# Fitting a minibinder to the N-terminal edge of an acetyltransferase

An exposed strand edge poses a mixed chemical problem. Its backbone offers hydrogen bonds that need precise alignment, while the greasy and polar side chains around it need different kinds of partners. Here that edge lies at the N-terminus of a putative acetyltransferase from Celerinatantimonas, flanked by loops and a helix. All structures and binding effects below come from computer prediction, not from laboratory measurement.

Target sequence: MAVIELIKPEHDAQIEQIVHTVLAEFGASGPGYACADPQLKSLSHFYRPEKMNYWVALNEHNKVLGGAGIGPLTATEGFCELQKMYLLPEGRSLGIGQQLMQTCLAFAQHYYQACYLETLDHMDSAQKLYRRNGFKRISQPLGQTGHSRCNTWYLRSF

Starting 63-residue binder: DEVELAKKGDMYVLRYRSPRYGEKALFMSEKEYEKLKKMSDEELIEFAEKFFRRREEYRRRNR

Predicted complex (target, then binder):
């Protein structure tokens, strides 16, 4: 069982650890991956601007099971990026991946014309979730995200 | 207090409305949904209230 809420400062350390754990699980550690982003130290602070939000999934003990966020796509006007969408294994069977996705997209459509994301080609379950939610694979990256090691890109128009 | 247990595609959700906690949604697995589906509305209200009470208690213990 889990609830989905906006990130608070008390969640920052758990989310940072989840990002490192999940990316290490899929072999995506080091420079050029999201785990190298300096904002991971204070994710709640990073997402304070009006057109940005990060949501976390929490169990009854307030353990963070994962999260996802929306921010502007650097160097691409009117587009957002789906950011740091990661779930611990125990969070992957609760339908919260779909709910996090729908929450992010409902927010994004108020401010942006399209949503972009970057991932790795071996993250099969994540890619199925993206396609189910109207994302289509594109042949090259957009914007300037700093995630040079990602090799798979998706875009959904609103 | 009010509750609604619902299935939406592959998502299973208990909606809960409470003066104390406001409007909430609890997401669950199919196995958890099948257990809650057997409960009355009164039992579902008690279940949801206990979930949010545990969250408050845990937060106090870990201050």
């Amino acid at each position: 069982m889990a609830v989905i809420e906006l990130i608070k400062p008390e969640h920052d350390a758990q989310i940072e650890q989840i990002v490192h754990t999940v990316l290490a699980e899929f072999g995506a550690s080091g420079p050029g991956y999201a785990c190298a982003d300096p904002q991971l130290k204070s994710l709640s602070h990073f997402y304070r601007p009006e057109k940005m939000n990060y949501w976390v999934a929490l169990n009854e003990h307030n353990k963070v099971l994962g999260g996802a966020g929306i921010g502007p796509l650097t160097a691409t006007e009117g587009f957002c990026e789906l950011q740091k969408m990661y779930l611990l294994p125990e969070g992957r069977s609760l339908g919260i991946g779909q709910q996090l996705m729908q929450t992010c997209l409902a927010f994004a459509q108020h401010y942006y014309q399209a949503c972009y994301l970057e991932t790795l080609d071996h993250m099969d379950s994540a890619q199925k979730l993206y396609r189910r939610n109207g994302f289509k694979r594109i042949s090259q990256p957009l914007g300037q995200t700093g995630h040079s090691r990602c090799n798979t890109w998706y875009l959904r128009s609103f | 207090d009010e509750v609604e247990l619902a299935k939406k595609g592959d998502m299973y959700v208990l909606r809960y409305r409470s003066p104390r906690y406001g409007e909430k949604a609890l997401f669950m697995s199919e196995k958890e949904y099948e257990k809650l589906k057997k409960m009355s509305d009164e039992e579902l209200i008690e279940f949801a209230e206990k979930f949010f009470r545990r969250r408050e208690e845990y937060r106090r213990r870990n201050r």

The binder's third strand pairs with the target's first at A2, while its second helix lies against the target's N59–N62 loop. Each design is made from, and compared with, the best so far: the incumbent.

## F47W

Does F47W tend to improve or spoil binding?

Prediction: It spoils it badly. Binder F47, in the second helix, rests against target M1. With tryptophan there, no reliable bound arrangement emerges. The larger ring may crowd the space around the methionine, though there are no trustworthy new contacts to confirm this.

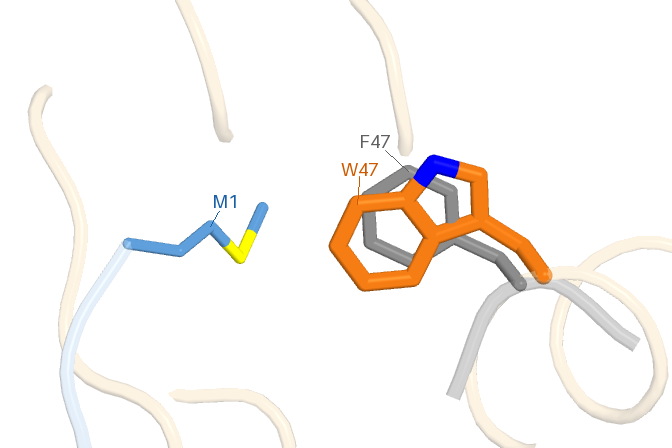
F47W near target M1, overlaid on the earlier design's pose, with the old side chain gray, the new one orange and target residues blue. Here and below, any dashes link polar atoms that lie close in one sampled model; some don't hold up in repeat predictions, and the text doesn't count them.

## F47V

Would F47V be a step backward for this binder?

Prediction: No, a large step forward. Valine still meets target M1, and binder F51 gains contact with target A2. Binder E32 and L36 stop nestling against M1, and binder D10 loses its salt bridge to target R132. Taken with the tryptophan result, this suggests that a compact side chain lets the target's N-terminus settle in better. F47V becomes the incumbent.

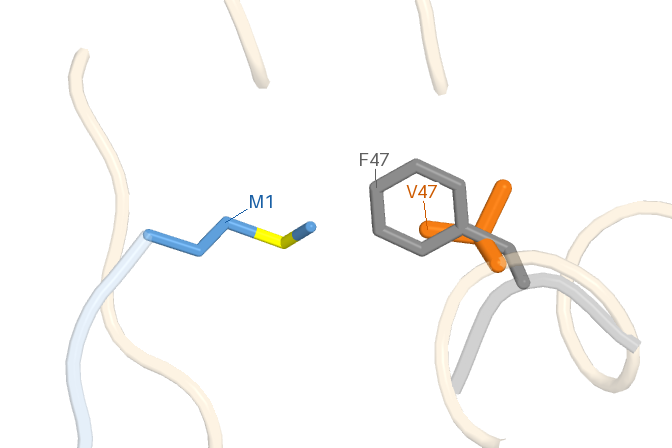
F47V beside target M1.

## F27N/E32W

Is binding lost with F27N/E32W?

Prediction: Yes, binding declines. Binder F27, on the third strand, covers target I4, I96 and Q99. Asparagine keeps Q99 and the backbone pairing with A2, even adding a hydrogen bond there, but abandons both isoleucines. In the first helix, E32W trades a hydrogen bond to target M1's backbone for nonpolar contact. Uncovering the isoleucines is a plausible cost, but either edit could be responsible.

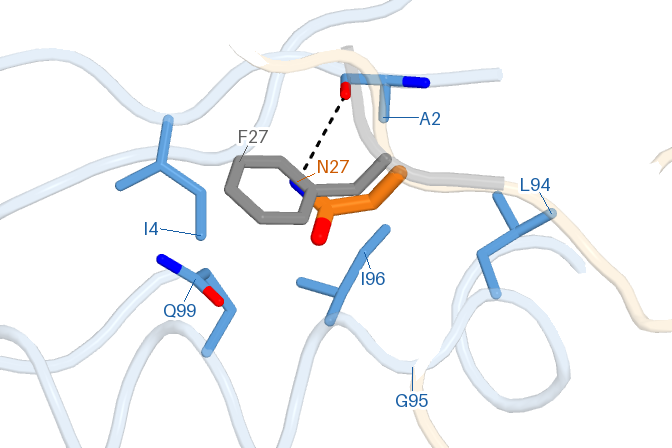
F27N with target A2, I4, I96 and Q99.

## M11A

What happens to binding in the M11A variant?

Prediction: It likely stays put. Binder M11, on the second strand, lies against target Q98 and Q99, whereas alanine only grazes G95. The bridge from binder D10 to target R132 returns. Either that compensates, or methionine contributes little on this polar helix face.

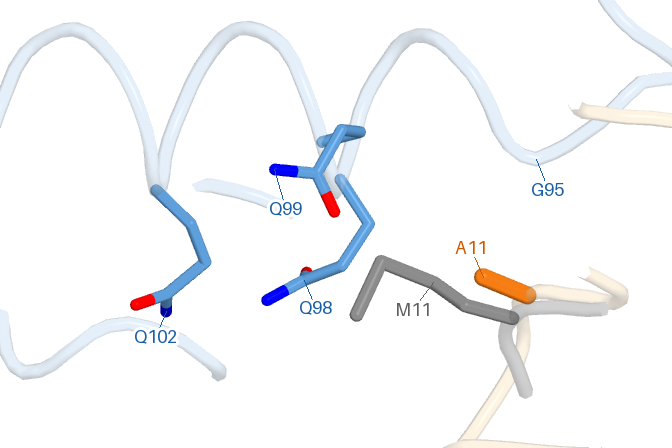
M11A with target G95, Q98, Q99 and Q102.

## L26V/F52M

Does L26V/F52M tend to improve or spoil binding?

Prediction: It tends to spoil it. On the binder's third strand, valine retains leucine's contact with target M1. In the second helix, methionine only brushes target V3, which F52 leans on. Binder R55 picks up V3 and the D10 bridge returns, yet the design falls behind. Looser hydrophobic packing may be why, though the edits cannot be separated.

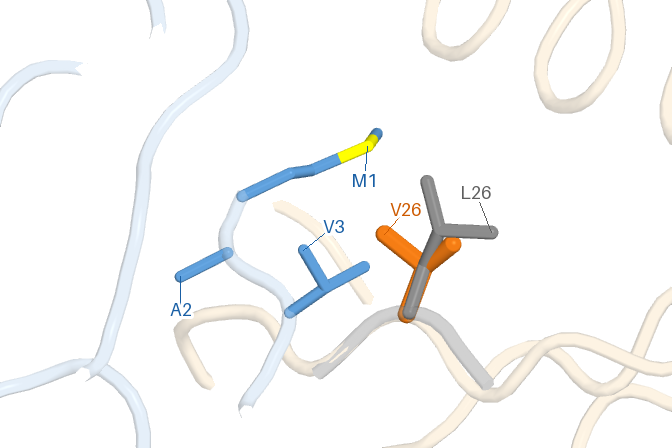
L26V with target M1, A2 and V3.

## M11K/Y58F

Would M11K/Y58F be a step backward?

Prediction: No, more like standing still. Lysine replaces methionine's packing with hydrogen bonds to target Q99 and Q102, and the D10 bridge reappears. Such bonds may earn little where water can supply the same. In the binder's second helix, phenylalanine meets target H61 as Y58 does, suggesting the hydroxyl is dispensable.

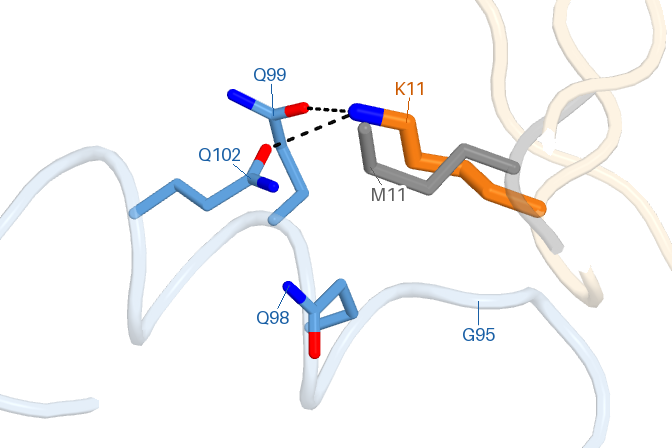
M11K with target Q98, Q99 and Q102.

## L26M/F52I

Is binding lost with L26M/F52I?

Prediction: Yes, it declines sharply. Methionine at binder position 26 still reaches target M1, but isoleucine at 52 loses V3. Again binder R55 moves onto V3 and the D10 bridge returns. Branching near the backbone makes isoleucine less comfortable in a helix, and methionine is floppier than leucine. Either could matter; the contacts alone do not explain so large a drop.

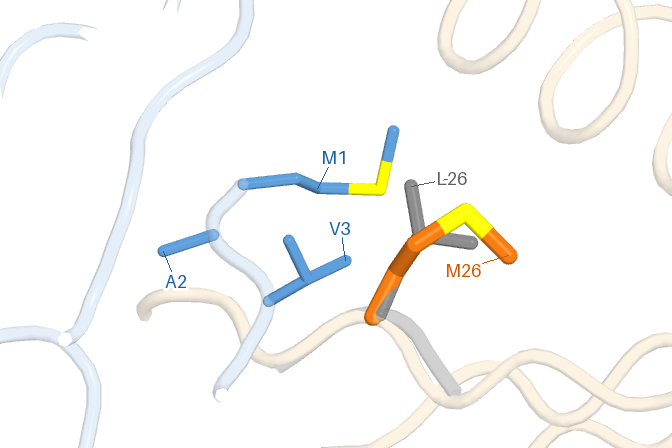
L26M with target M1, A2 and V3.

## Y12R/F27Y

What happens to binding in the Y12R/F27Y variant?

Prediction: It likely goes up. Binder Y12, on the second strand, has no lasting target contact, while arginine reaches the backbone of target S93 with a hydrogen bond. Y27 preserves the pairing with target A2 and the cover over I4, I96 and Q99. Binder E32 regains packing against M1 as M28 gives it up. The new hydrogen bond is an appealing explanation, but the credit belongs to the pair. Both edits join F47V in the incumbent.

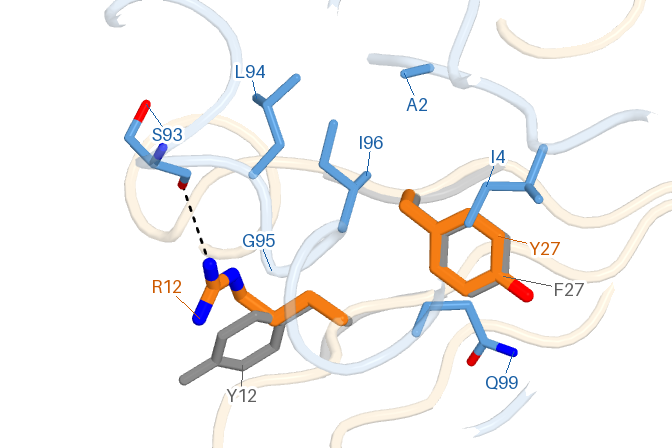
Y12R/F27Y with target A2, I4, S93, I96 and Q99.

## M11V/R54T

Does M11V/R54T tend to improve or spoil binding?

Prediction: It tends to improve it. Binder M11, by now touching target Q98, Q99 and Q102, shrinks to a valine that meets only Q98. In the second helix, threonine keeps R54's packing against target E60 but forfeits the salt bridge. Contacts do not explain this gain. Perhaps valine suits the strand, or shorter side chains lose less freedom on binding. Both edits are carried forward.

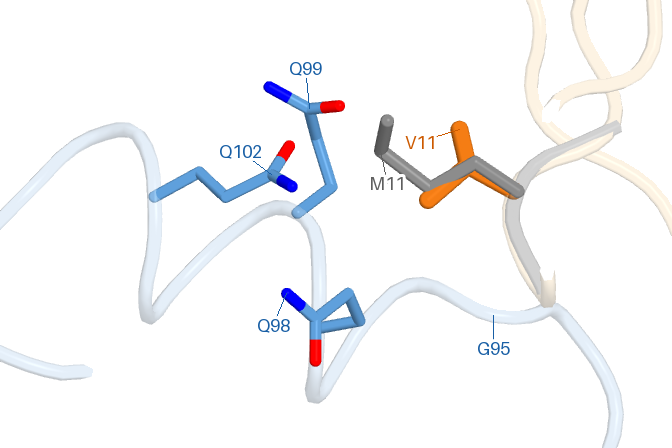
M11V with target Q98, Q99 and Q102.

## D10P/R12G

Would D10P/R12G be a step backward?

Prediction: Yes, binding worsens greatly. In a binder loop, proline swaps the incumbent's restored salt bridge to target R132 for contact with Q98. Glycine drops R12's hydrogen bond to target S93. Binder S29 gains a backbone bond to target L94, and M28 displaces E32 in packing against M1. Beyond the lost polar links, a rigid proline so near a flexible glycine may distort the start of the second strand.

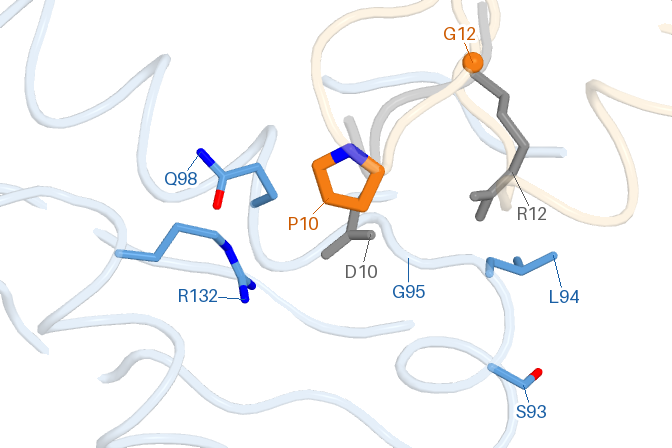
D10P/R12G with target S93, Q98 and R132.

## R55K

Is binding lost with R55K?

Prediction: No, it's preserved. Lysine keeps this second-helix position's salt bridge to target E5 and hydrogen bonds with E60 and N62, adding packing against V3, L58 and N62. Binder R59 gains a bridge to target E10 but also approaches the like-charged K8. Either long, positive side chain seems to serve, and the incumbent keeps arginine.

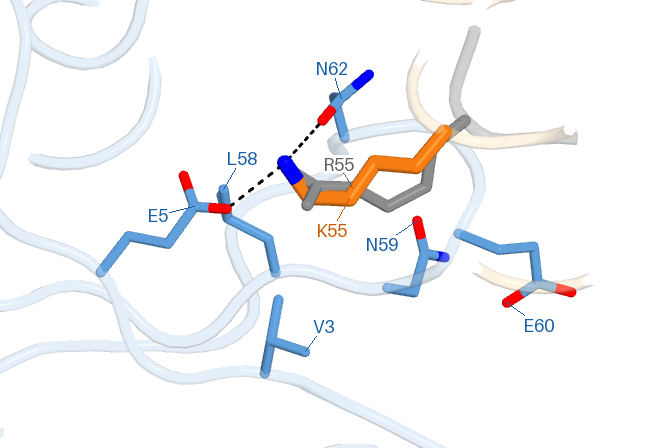
R55K with target V3, E5, L58, E60 and N62.

## F52L

What happens to binding in the F52L variant?

Prediction: It likely stays put. Leucine loses the ring's hold on target V3, but binder R55 moves against V3 and M28 against M1. Losing this contact is thus tolerable here. That casts suspicion on position 26 in the earlier paired edits, although those used a different incumbent and different residues at 52.

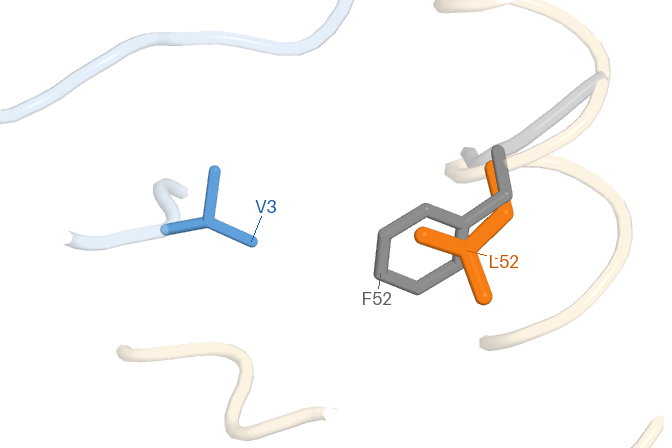
F52L near target V3.

## R12M/Y58W

Does R12M/Y58W tend to improve or spoil binding?

Prediction: It tends to spoil it. Methionine cannot reproduce binder R12's hydrogen bond to target S93 and finds no stable partner. Tryptophan keeps Y58's contact with target H61, bonds to its backbone and extends to N62. Those additions may fail to repay the loss of arginine, or the bulkier ring may carry its own cost.

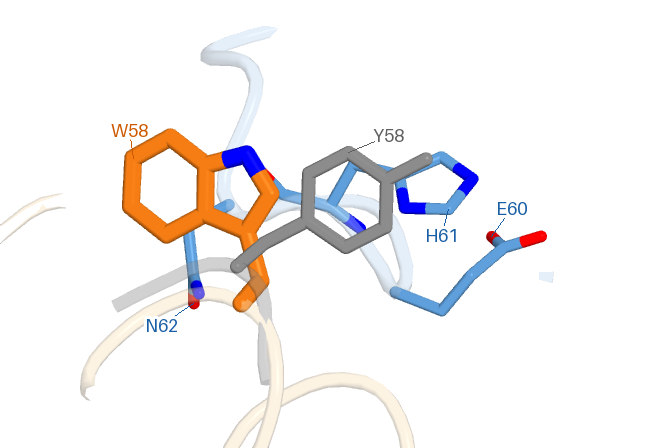
Y58W with target E60, H61 and N62.

## S29R/R59F

Would S29R/R59F be a step backward?

Prediction: Yes, binding worsens. Binder S29, in a loop, only skims target S93 and L94; arginine lies against L94 and bonds to the backbones of E90 and R92. In the second helix, R59 grazes target N62, and phenylalanine does little more, brushing E10 too. Binder E32 loses its packing on M1. Leaving a greasy ring among polar neighbors could outweigh the new bonds, but neither edit is tested alone.

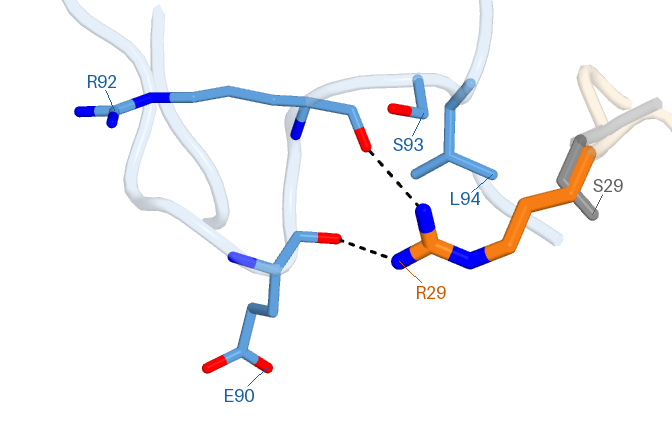
S29R with target E90, R92, S93 and L94.

## R12T/R59D

Is binding lost with R12T/R59D?

Prediction: Yes, binding declines. Threonine appears too short to reach target S93 as arginine does. Aspartate turns binder R59's glancing contact with target N62 into a hydrogen bond, but brings negative charge toward an acidic region. E32 again loses its packing on M1. Every replacement of R12 has accompanied a predicted decline, although always with a second edit.

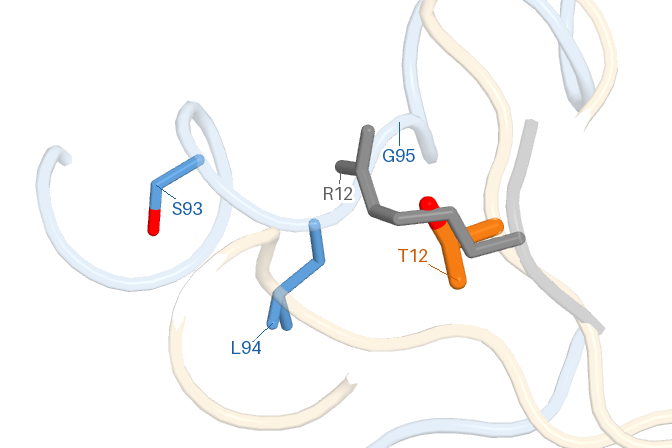
R12T with target S93, L94 and G95.

## A25V

What happens to binding in the A25V variant?

Prediction: It likely stays put. On the binder's third strand, alanine and valine alike hardly reach target A2 and V3, so the added bulk apparently finds nothing to grip. Binder R59 edges toward the like-charged target K8 without evident cost.

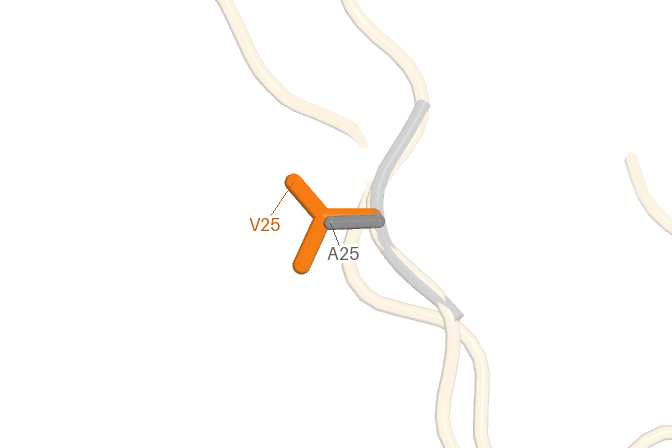
A25V, with no target residue near enough to draw.

## M28L/F51Y

Does M28L/F51Y tend to improve or spoil binding?

Prediction: It tends to spoil it. In a binder loop, leucine firms up M28's faint contact with target M1, while binder L26 loses its own. In the second helix, F51 spans target M1, A2, V3, N59 and E60. Tyrosine gives up A2 but adds hydrogen bonds to the backbones of M1, L58 and E60. Burying a hydroxyl may cost more than those bonds return, or leucine may disturb the fit around M1.

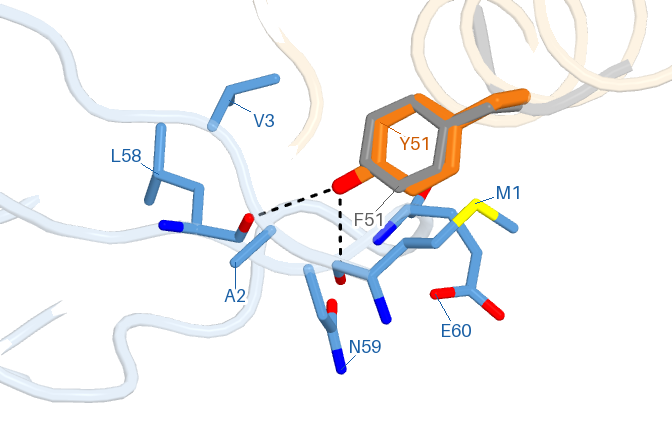
F51Y with target M1, A2, V3, L58, N59 and E60.

## What this target wants

The best design overall carries M11V/Y12R/F27Y/F47V/R54T. It is predicted to bind far better than the starting binder, with a confidently modelled interface.

Final sequence: DEVELAKKGDVRVLRYRSPRYGEKALYMSEKEYEKLKKMSDEELIEVAEKFFRTREEYRRRNR

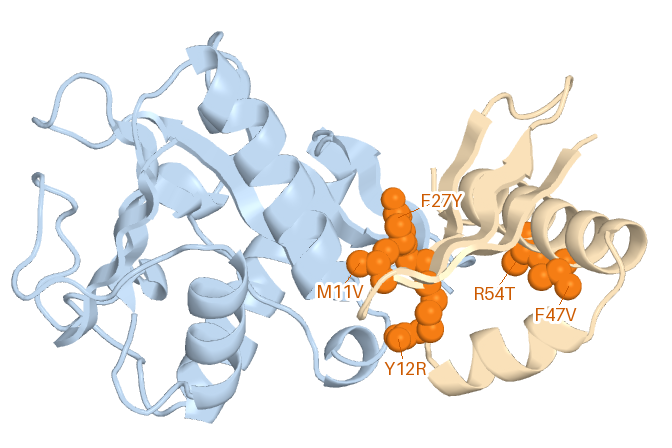
The final complex, with the target pale blue, the binder pale orange and side chains that differ from the start as orange spheres.

The predictions favor a close but uncrowded hydrophobic seat for target M1: compact valine at binder position 47, supported by L26 and F51, with E32 bonding to M1's backbone. They also favor an aromatic at binder position 27, covering target I4 and I96 while its backbone pairs with A2.

Around this center, the favored design uses binder R12 to reach target S93's backbone, a long positive side chain at 55 for target E5 and the E60–N62 loop, and a ring at 58 against target H61. Binder D10 bridges to target R132, though that link comes and goes. Positions 11, 25 and 52 tolerate some variation, and 54 needs no salt bridge.

The predictions argue against tryptophan at binder position 47 and, less directly because the edits are paired, against replacing L26 or R12, removing the ring at 27, or combining proline at 10 with glycine at 12. They give no reason to chase extra hydrogen bonds at the expense of the fit around the target's N-terminus.